Mutating an antibody Fv against a molybdopterin synthase subunit

Target, a bacterial molybdopterin synthase sulfur carrier subunit: MIQVKVKCFSQVKYVLGKDEMSLALEPGTTSAELEELVRNQAQGKLDKVTLRIAVNQKYIPAEIELKNGDEVAFIPPVQGG

Starting Fv: VH: QVQLVQSGAEVKKPGESVKVSCKASGYTSGIPYNHWVRQAPGQGLEWMGWINPDNGVTQYNEKFKGRVTITADKSTSTAYMELSSLRSEDTAVYYCARGVITPVYWGQGTTVTVSS VL: DIQMTQSPSSLSASVGDRVTITCKASQNNGHRLAWYQQKPGKAPKLLISSAYYRLSGVPSRFSGSGSGTDFTLTISSLQPEDFATYFCQQRGRGLSTFGQGTKVEIK

In silico complex, binder last:
Amino acid sequence: MIQVKVKCFSQVKYVLGKDEMSLALEPGTTSAELEELVRNQAQGKLDKVTLRIAVNQKYIPAEIELKNGDEVAFIPPVQGG
Amino acid sequence: QVQLVQSGAEVKKPGESVKVSCKASGYTSGIPYNHWVRQAPGQGLEWMGWINPDNGVTQYNEKFKGRVTITADKSTSTAYMELSSLRSEDTAVYYCARGVITPVYWGQGTTVTVSS
Amino acid sequence: DIQMTQSPSSLSASVGDRVTITCKASQNNGHRLAWYQQKPGKAPKLLISSAYYRLSGVPSRFSGSGSGTDFTLTISSLQPEDFATYFCQQRGRGLSTFGQGTKVEIK
């Protein structure tokens, strides 16, 4: 199992009601799979929200395999007025 | 070191309901989903649904629509699966399992026999 | 939904044989496939996650391969304790689908 911390900001934080989650994931789990988990827990409240993914404070443009100790953030766009 | 202990075997008649319990011990905070999977005699595994005990969010296999209810009690670290309107084809071993994406830690199974 | 088809449904083999079990997904599954072993009267045991990754405590004779739609579990040298039923399982979007299983019996 690998240990991953998910950092929740803005709309993701409000929808999930958490600043962060510590998860024990199967080896080989990807950032896209983790995004699916986050969206499932949001019960559709993030369905129309585009999320950027950062791993260890670096934005990633494509799906990557997560590693033990990774910190992952799902960052929504700035809402317009 | 996560252990899941399920309630004992049940014998039911058609039309009755059964409620199976699954008590977790050890650290479960990193493995939020509690899955239920059944296996009829000599058959494969059939996923029934899951619950996230932290927020009560559930998802069910459409096959069991209207007959299955999955619940959890955080204070006792126990999840429950209730199957109503039982039929003979519901005779199976019912497993609980915990994981994040994939069921990793499994209970011992609960045999439910539905016979007249 | 993704349908998972295992083959063969059963096989007979001798100790020391190389055993290959396949699982096909109805659509591209990436690496989102797990393999389980189940012995009679016991709960399933996770062997391999994400098509390739052997879990801790799983003997090195078990290996997984494949991606997309075609996946393989290989036992390089069958041991007496390996006679069991093997299941693949796809994951995604909160849904779970198992293959129908492959029973491995002693010849």
């Amino acid at each position: 199992m690998i240990q991953v911390k998910v950092k929740c900001f803005s709309q993701v934080k409000y929808v999930l009601g958490k600043d962060e989650m510590s998860l024990a994931l199967e080896p080989g789990t990807t950032s896209a799979e983790l995004e699916e988990l986050v969206r499932n827990q949001a019960q559709g409240k993030l369905d129309k929200v585009t999320l950027r993914i950062a791993v260890n404070q670096k934005y990633i443009p494509a799906e990557i395999e997560l590693k033990n100790g990774d910190e992952v953030a799902f960052i929504p766009p700035v809402q317009g007025g | 070191q996560v252990q899941l202990v399920q309630s004992g075997a049940e014998v039911k008649k058609p039309g009755e309901s059964v409620k199976v319990s699954c008590k977790a011990s050890g650290y479960t905070s990193g493995i939020p989903y509690n899955h239920w999977v059944r296996q009829a005699p000599g058959q494969g595994l059939e996923w029934m649904g899951w619950i996230n005990p932290d927020n009560g969010v559930t998802q069910y296999n459409e096959k069991f629509k209207g007959r299955v209810t999955i619940t959890a009690d955080k204070s006792t670290s126990t999840a429950y699966m209730e199957l109503s309107s039982l039929r003979s084809e519901d005779t199976a071993v019912y497993y609980c399992a915990r994981g994040v994406i994939t069921p990793v830690y499994w209970g011992q199974g609960t045999t439910v026999t539905v016979s007249s | 939904d993704i349908q998972m088809t295992q083959s063969p449904s059963s096989l007979s083999a001798s100790v020391g044989d190389r055993v290959t079990i396949t699982c096909k997904a109805s659509q591209n599954n990436g690496h989102r496939l797990a393999w389980y072993q189940q012995k009679p009267g016991k709960a399933p045991k996770l062997l391999i996650s994400s098509a390739y990754y052997r879990l801790s405590g799983v003997p090195s004779r078990f290996s997984g391969s494949g991606s997309g739609t075609d996946f393989t579990l290989t036992i390089s040298s069958l041991q007496p304790e390996d006679f069991a039923t093997y299941f693949c399982q796809q994951r995604g979007r909160g849904l779970s689908t198992f293959g129908q299983g492959t029973k491995v019996e002693i010849k």

Numbering is sequential along each chain. H: and L: mark the binder's heavy and light chains, and unprefixed residues belong to the target. The site comprised the S22–L25 strand, the E26–T29 loop, a helical face bearing E33, E36, L37, N40 and Q41, and nearby loop residues including M1, K18, Q43 and E65. All structures and outcomes were computed rather than measured.

Step 1. H:G30->V in CDR-H1 brought a predicted gain in binding. Glycine had offered only a backbone hydrogen bond to A24. Valine kept it and packed against S22, L23 and A24, so its branched side chain probably helped by covering the strand. The variant became the current lead.

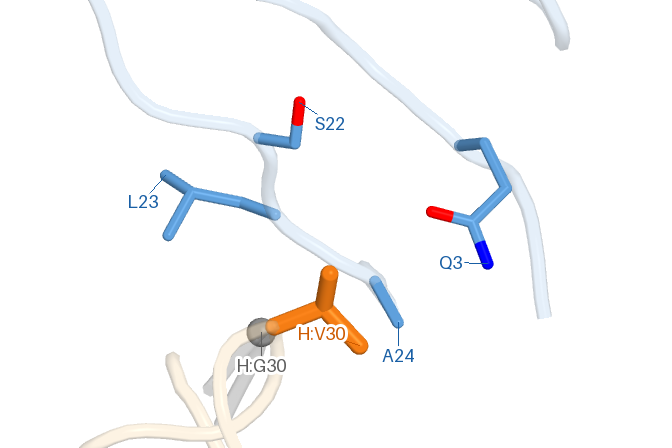
H:G30->V beside S22, L23 and A24, with the old side chain gray, the new one orange and target residues blue. Only one of the repeated predictions is pictured each time, with dashes for its possible hydrogen bonds; a bond that most other predictions lack is treated as absent in the text.

Step 2. Predicted binding after H:V100->M, H:V104->F and L:S50->T was far worse than that of the current lead. In CDR-H3, methionine reached E33 and E26 but gave up L23, while phenylalanine kept M1 and lost E26. In CDR-L2, threonine lacked serine's hydrogen bonds to the P27 and G28 backbone. Larger side chains may have crowded these positions. The set was discarded.

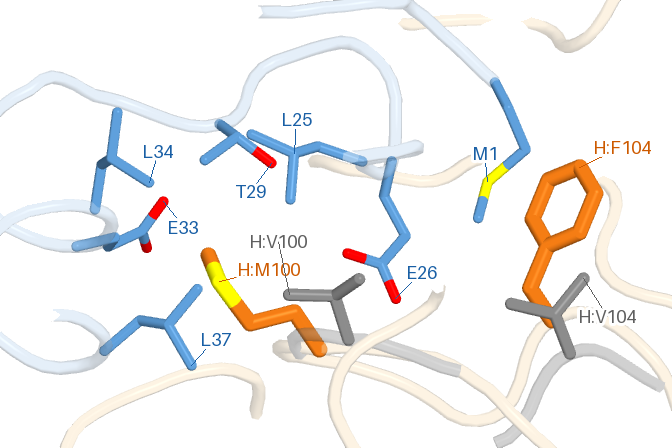
H:V100->M and H:V104->F near M1, L25, E26, E33 and L37.

Step 3. The H:N52->H variant roughly kept its predicted affinity. Histidine in CDR-H2 still lay against Q41, although the hydrogen bonds to Q41 from positions H:52 and H:55 disappeared. Those bonds were apparently dispensable here. The current lead was unchanged.

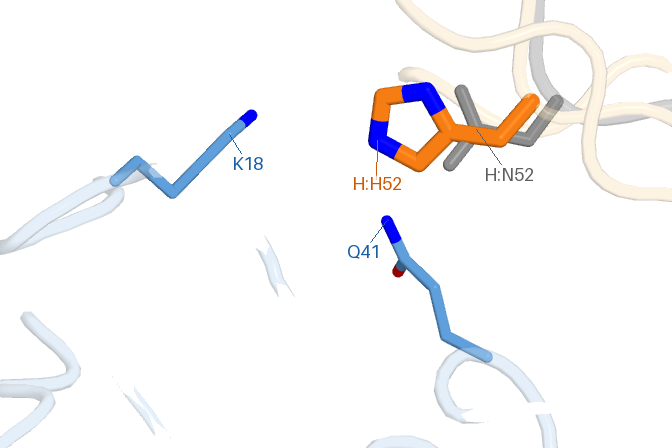
H:N52->H near K18 and Q41.

Step 4. For predicted binding, H:S29->R, L:S50->D and L:Y53->N were together highly detrimental. No reliable pose emerged, so the new contacts were unknown. H:S29 had only grazed S22, whereas L:S50 and L:Y53 had held P27 and G28, with the tyrosine also hydrogen-bonding to E65. Weakening that grip was a plausible cause. None was kept.

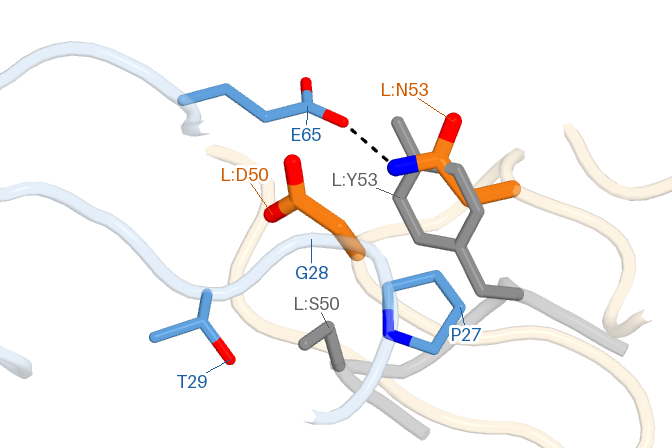
L:S50->D and L:Y53->N with P27, G28, T29 and E65.

Step 5. Carrying H:N34->T, H:P53->V and H:I101->L, the modelled complex appeared more stable than the current lead. Isoleucine in CDR-H3 had made only glancing contacts, while leucine settled against T29 and E33, perhaps because its branch lies farther from the backbone. The other two positions had no steady contact before or after, though indirect effects were possible. All three were carried forward.

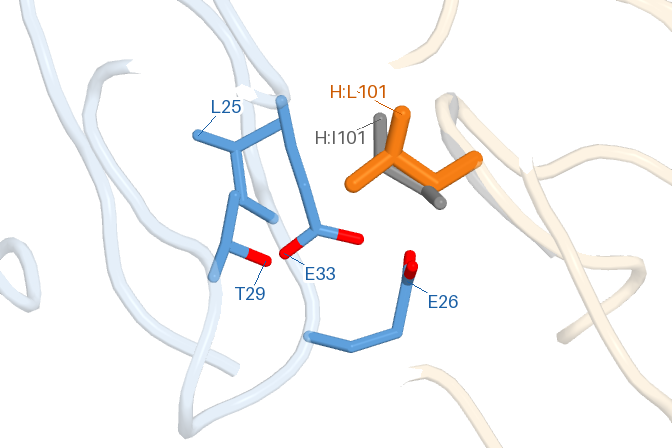
H:I101->L beside L25, E26, T29 and E33.

Step 6. H:V30->D, H:N52->D and L:R91->Y led to a predicted loss in binding. H:D30 kept the backbone bond to A24 but lost S22, and H:D52 still hydrogen-bonded to Q41 without packing on it. Tyrosine in CDR-L3 replaced arginine's salt bridges to E26 and E33 with no steady contact. Making the binder more negative may have been unsuitable for this glutamate-rich site. The set was dropped.

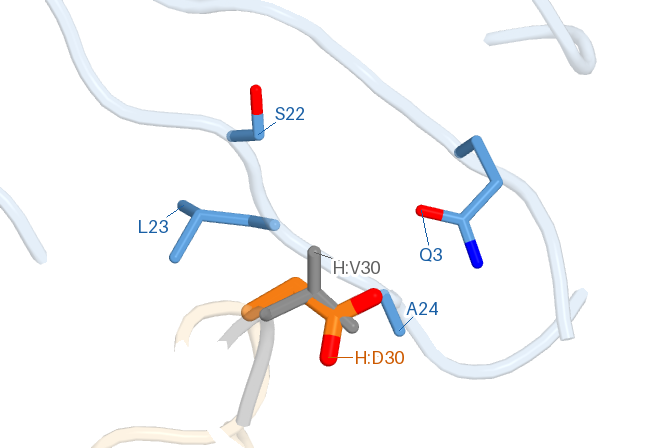
H:V30->D beside S22, L23 and A24.

Step 7. Predicted binding after L:R91->H was on par with that of the current lead. Histidine exchanged the two salt bridges for a hydrogen bond to E33, and the L:R93 backbone gained one to E36. A polar partner for E33 thus seemed sufficient, even without a full charge. Arginine stayed.

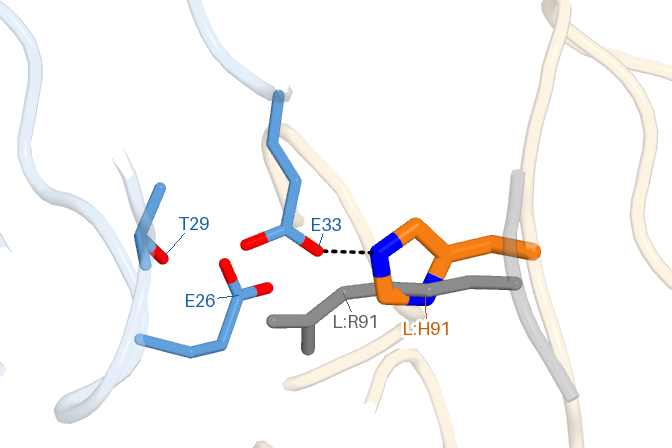
L:R91->H near E26, T29 and E33.

Step 8. The L:H31->R variant showed little change in computed affinity. Histidine in CDR-L1 had made no steady contact, and arginine formed a salt bridge with E65. The cost of removing water from both charges may have offset their attraction. The mutation was not adopted.

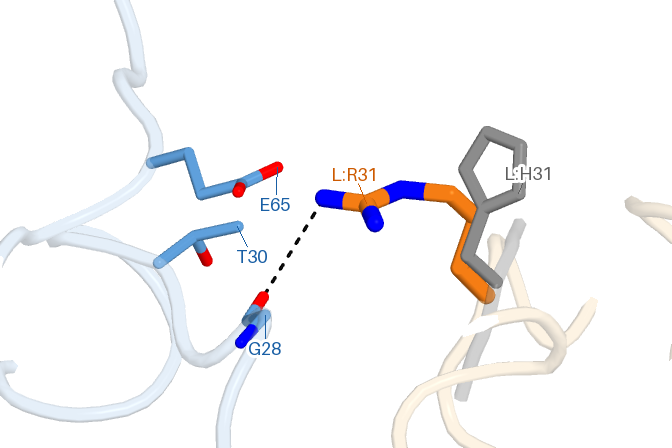
L:H31->R near G28, T30 and E65.

Step 9. For predicted binding, H:Y33->V with H:W50->N was beneficial. Both aromatic rings had rested on L37, and the tyrosine also on Q41, yet neither smaller replacement touched the target steadily. H:Q59 switched from hydrogen-bonding with N40 to packing against it. These contacts did not explain the gain, although relief of crowding was conceivable. The pair joined the current lead.

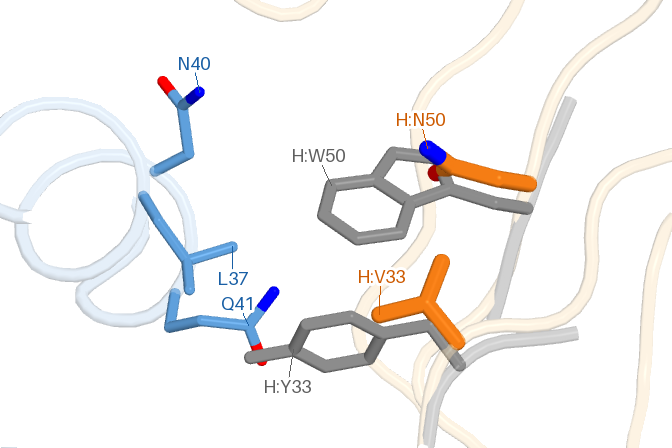
H:Y33->V and H:W50->N facing L37, N40 and Q41.

Step 10. Carrying H:Y105->D, L:Y52->W and L:Y53->D, the modelled complex appeared far less stable. The first two mutations removed only faint contacts. L:D53 kept P27 but lost G28 and set a negative charge near E65, probably causing repulsion. H:V30 also lost its backbone bond to A24. All three were rejected.

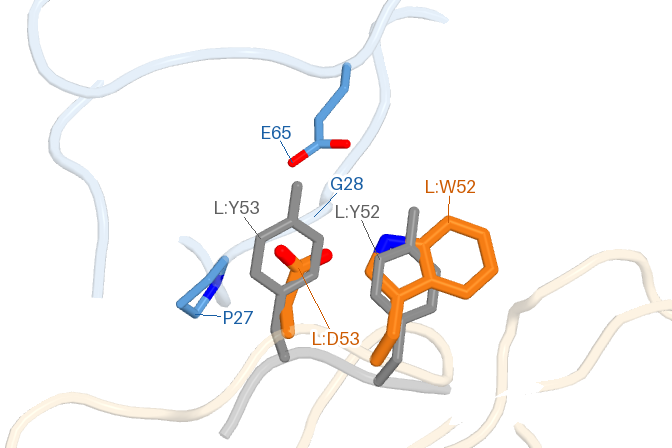
L:Y53->D and L:Y52->W near P27, G28 and E65.

Step 11. H:I31->V and L:S49->Y produced a large predicted loss. The shorter valine only brushed A24. At framework position L:49, tyrosine lay against E26 and P27 but lacked serine's hydrogen bond to the P27 backbone. L:S50 lost its bond to G28 and CDR-H3 lost packing on E26 and T29, suggesting that the ring wedged the surfaces apart. Neither was kept.

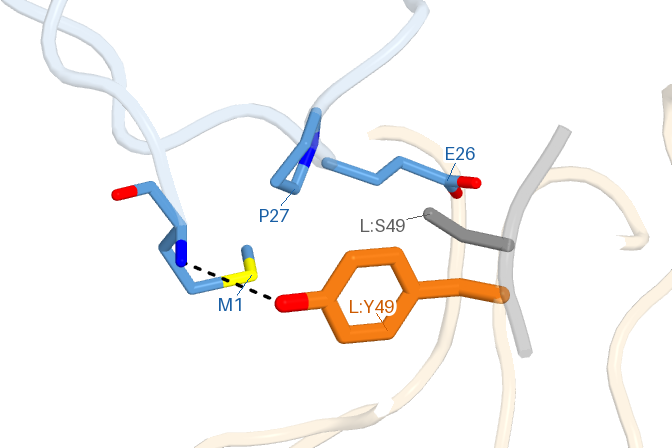
L:S49->Y beside M1, E26 and P27.

Step 12. Predicted binding after H:V100->H and L:Y53->K was worse than that of the current lead. Histidine retained L23, L25 and L37, but placed a polar ring among these leucines. Lysine kept P27 and G28 and formed a salt bridge with E65. Elsewhere, H:P32 lost L23 and H:N52 lost Q41. The new charge pair was evidently not enough, and both mutations were discarded.

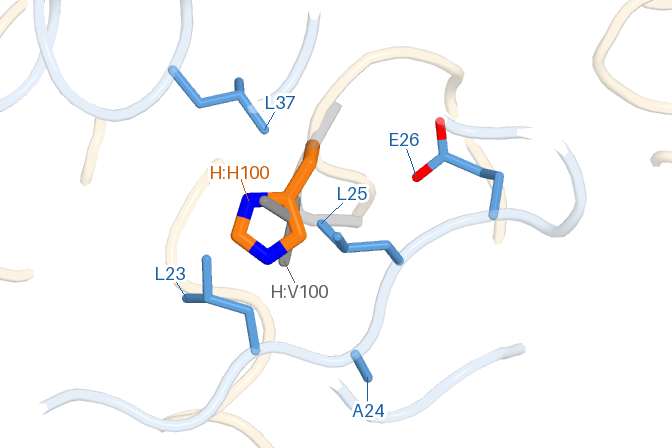
H:V100->H against L23, L25 and L37.

Step 13. The variant with H:V100->R and L:R93->L lost much of its predicted affinity. It could not be placed confidently on the target. Since L:R93 had only skimmed E36, the likelier cause was a long, charged arginine where valine had nestled among three leucines, though it was not tested alone. The current lead stood.

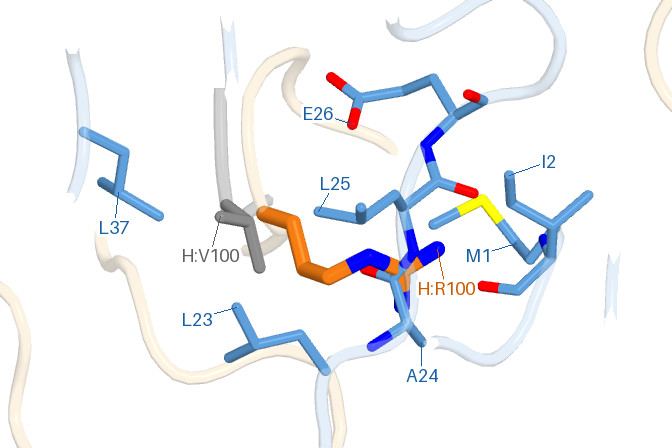
H:V100->R, laid onto the earlier design's pose, near L23, L25 and L37.

Step 14. For predicted binding, H:V57->F was detrimental. Valine in CDR-H2 had touched both Q41 and Q43, whereas phenylalanine kept only Q43. Neighbouring H:N52, H:N55 and H:Q59 also lost contacts with Q41 or N40, as if the ring had pushed the loop off the helix. Valine was retained.

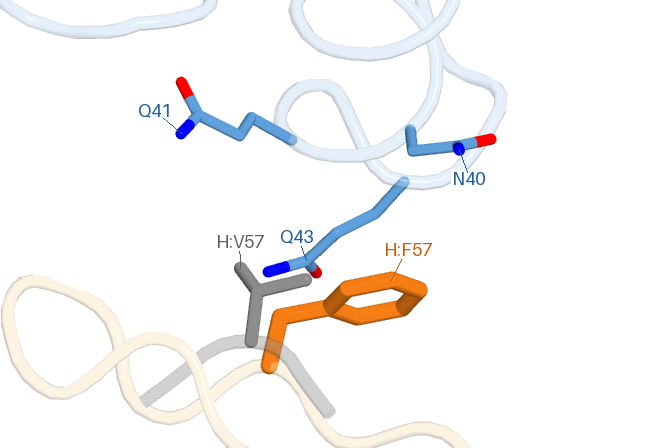
H:V57->F near N40, Q41 and Q43.

Step 15. Carrying H:I31->P and L:Y53->F, the modelled complex appeared far less stable than the current lead. Phenylalanine preserved the packing on P27, G28 and E65 but had no hydroxyl to bond with E65. Proline lost A24, and adjacent H:V30 lost its backbone bond and its packing on S22 and L23, suggesting a distorted CDR-H1. Either change could have contributed, and neither was kept.

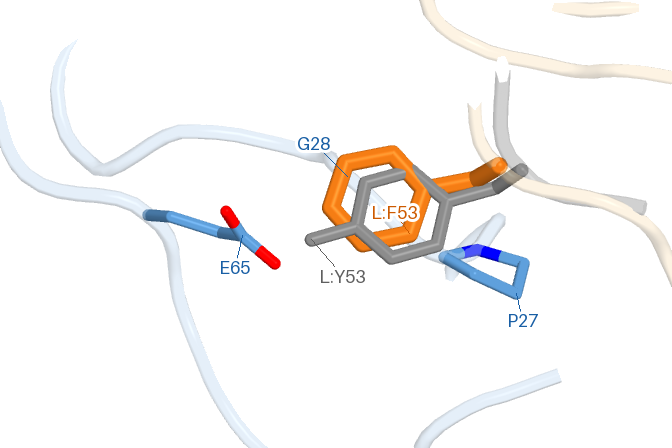
L:Y53->F beside P27, G28 and E65.

The best design came from step 9 and was predicted to bind far better than the start. It carried H:G30->V, H:Y33->V, H:N34->T, H:W50->N, H:P53->V and H:I101->L, with the light chain unchanged.

Final Fv: VH: QVQLVQSGAEVKKPGESVKVSCKASGYTSVIPVTHWVRQAPGQGLEWMGNINVDNGVTQYNEKFKGRVTITADKSTSTAYMELSSLRSEDTAVYYCARGVLTPVYWGQGTTVTVSS VL: DIQMTQSPSSLSASVGDRVTITCKASQNNGHRLAWYQQKPGKAPKLLISSAYYRLSGVPSRFSGSGSGTDFTLTISSLQPEDFATYFCQQRGRGLSTFGQGTKVEIK

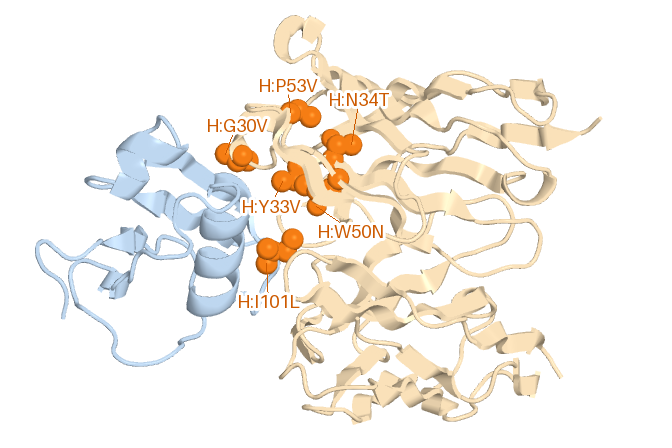
The final complex, with the target pale blue, the binder pale orange and side chains that differ from the start shown as orange spheres.

Against this target, the predictions favored aliphatic packing from the heavy chain: valine at H:30 along S22–A24 with its backbone bond intact, isoleucine at H:31 on A24, valine at H:100 among L23, L25 and L37, and leucine at H:101 against T29 and E33. They preferred a compact valine at H:57 and smaller residues at H:33 and H:50 as a pair. In the light chain they favored serines at L:49 and L:50 bonding to the P27–G28 backbone, tyrosine at L:53 reaching E65, and arginine or histidine at L:91 facing E33. An extra salt bridge to E65 offered no clear advantage. The changes to avoid were bulk at H:57 or L:49, larger or polar residues at H:100, proline at H:31 and acidic residues near the target's glutamates. Of these preferences and warnings, only those at H:30, H:57, L:91 and the added bridge from L:31 rested on single mutations, and the rest were inferred from combinations.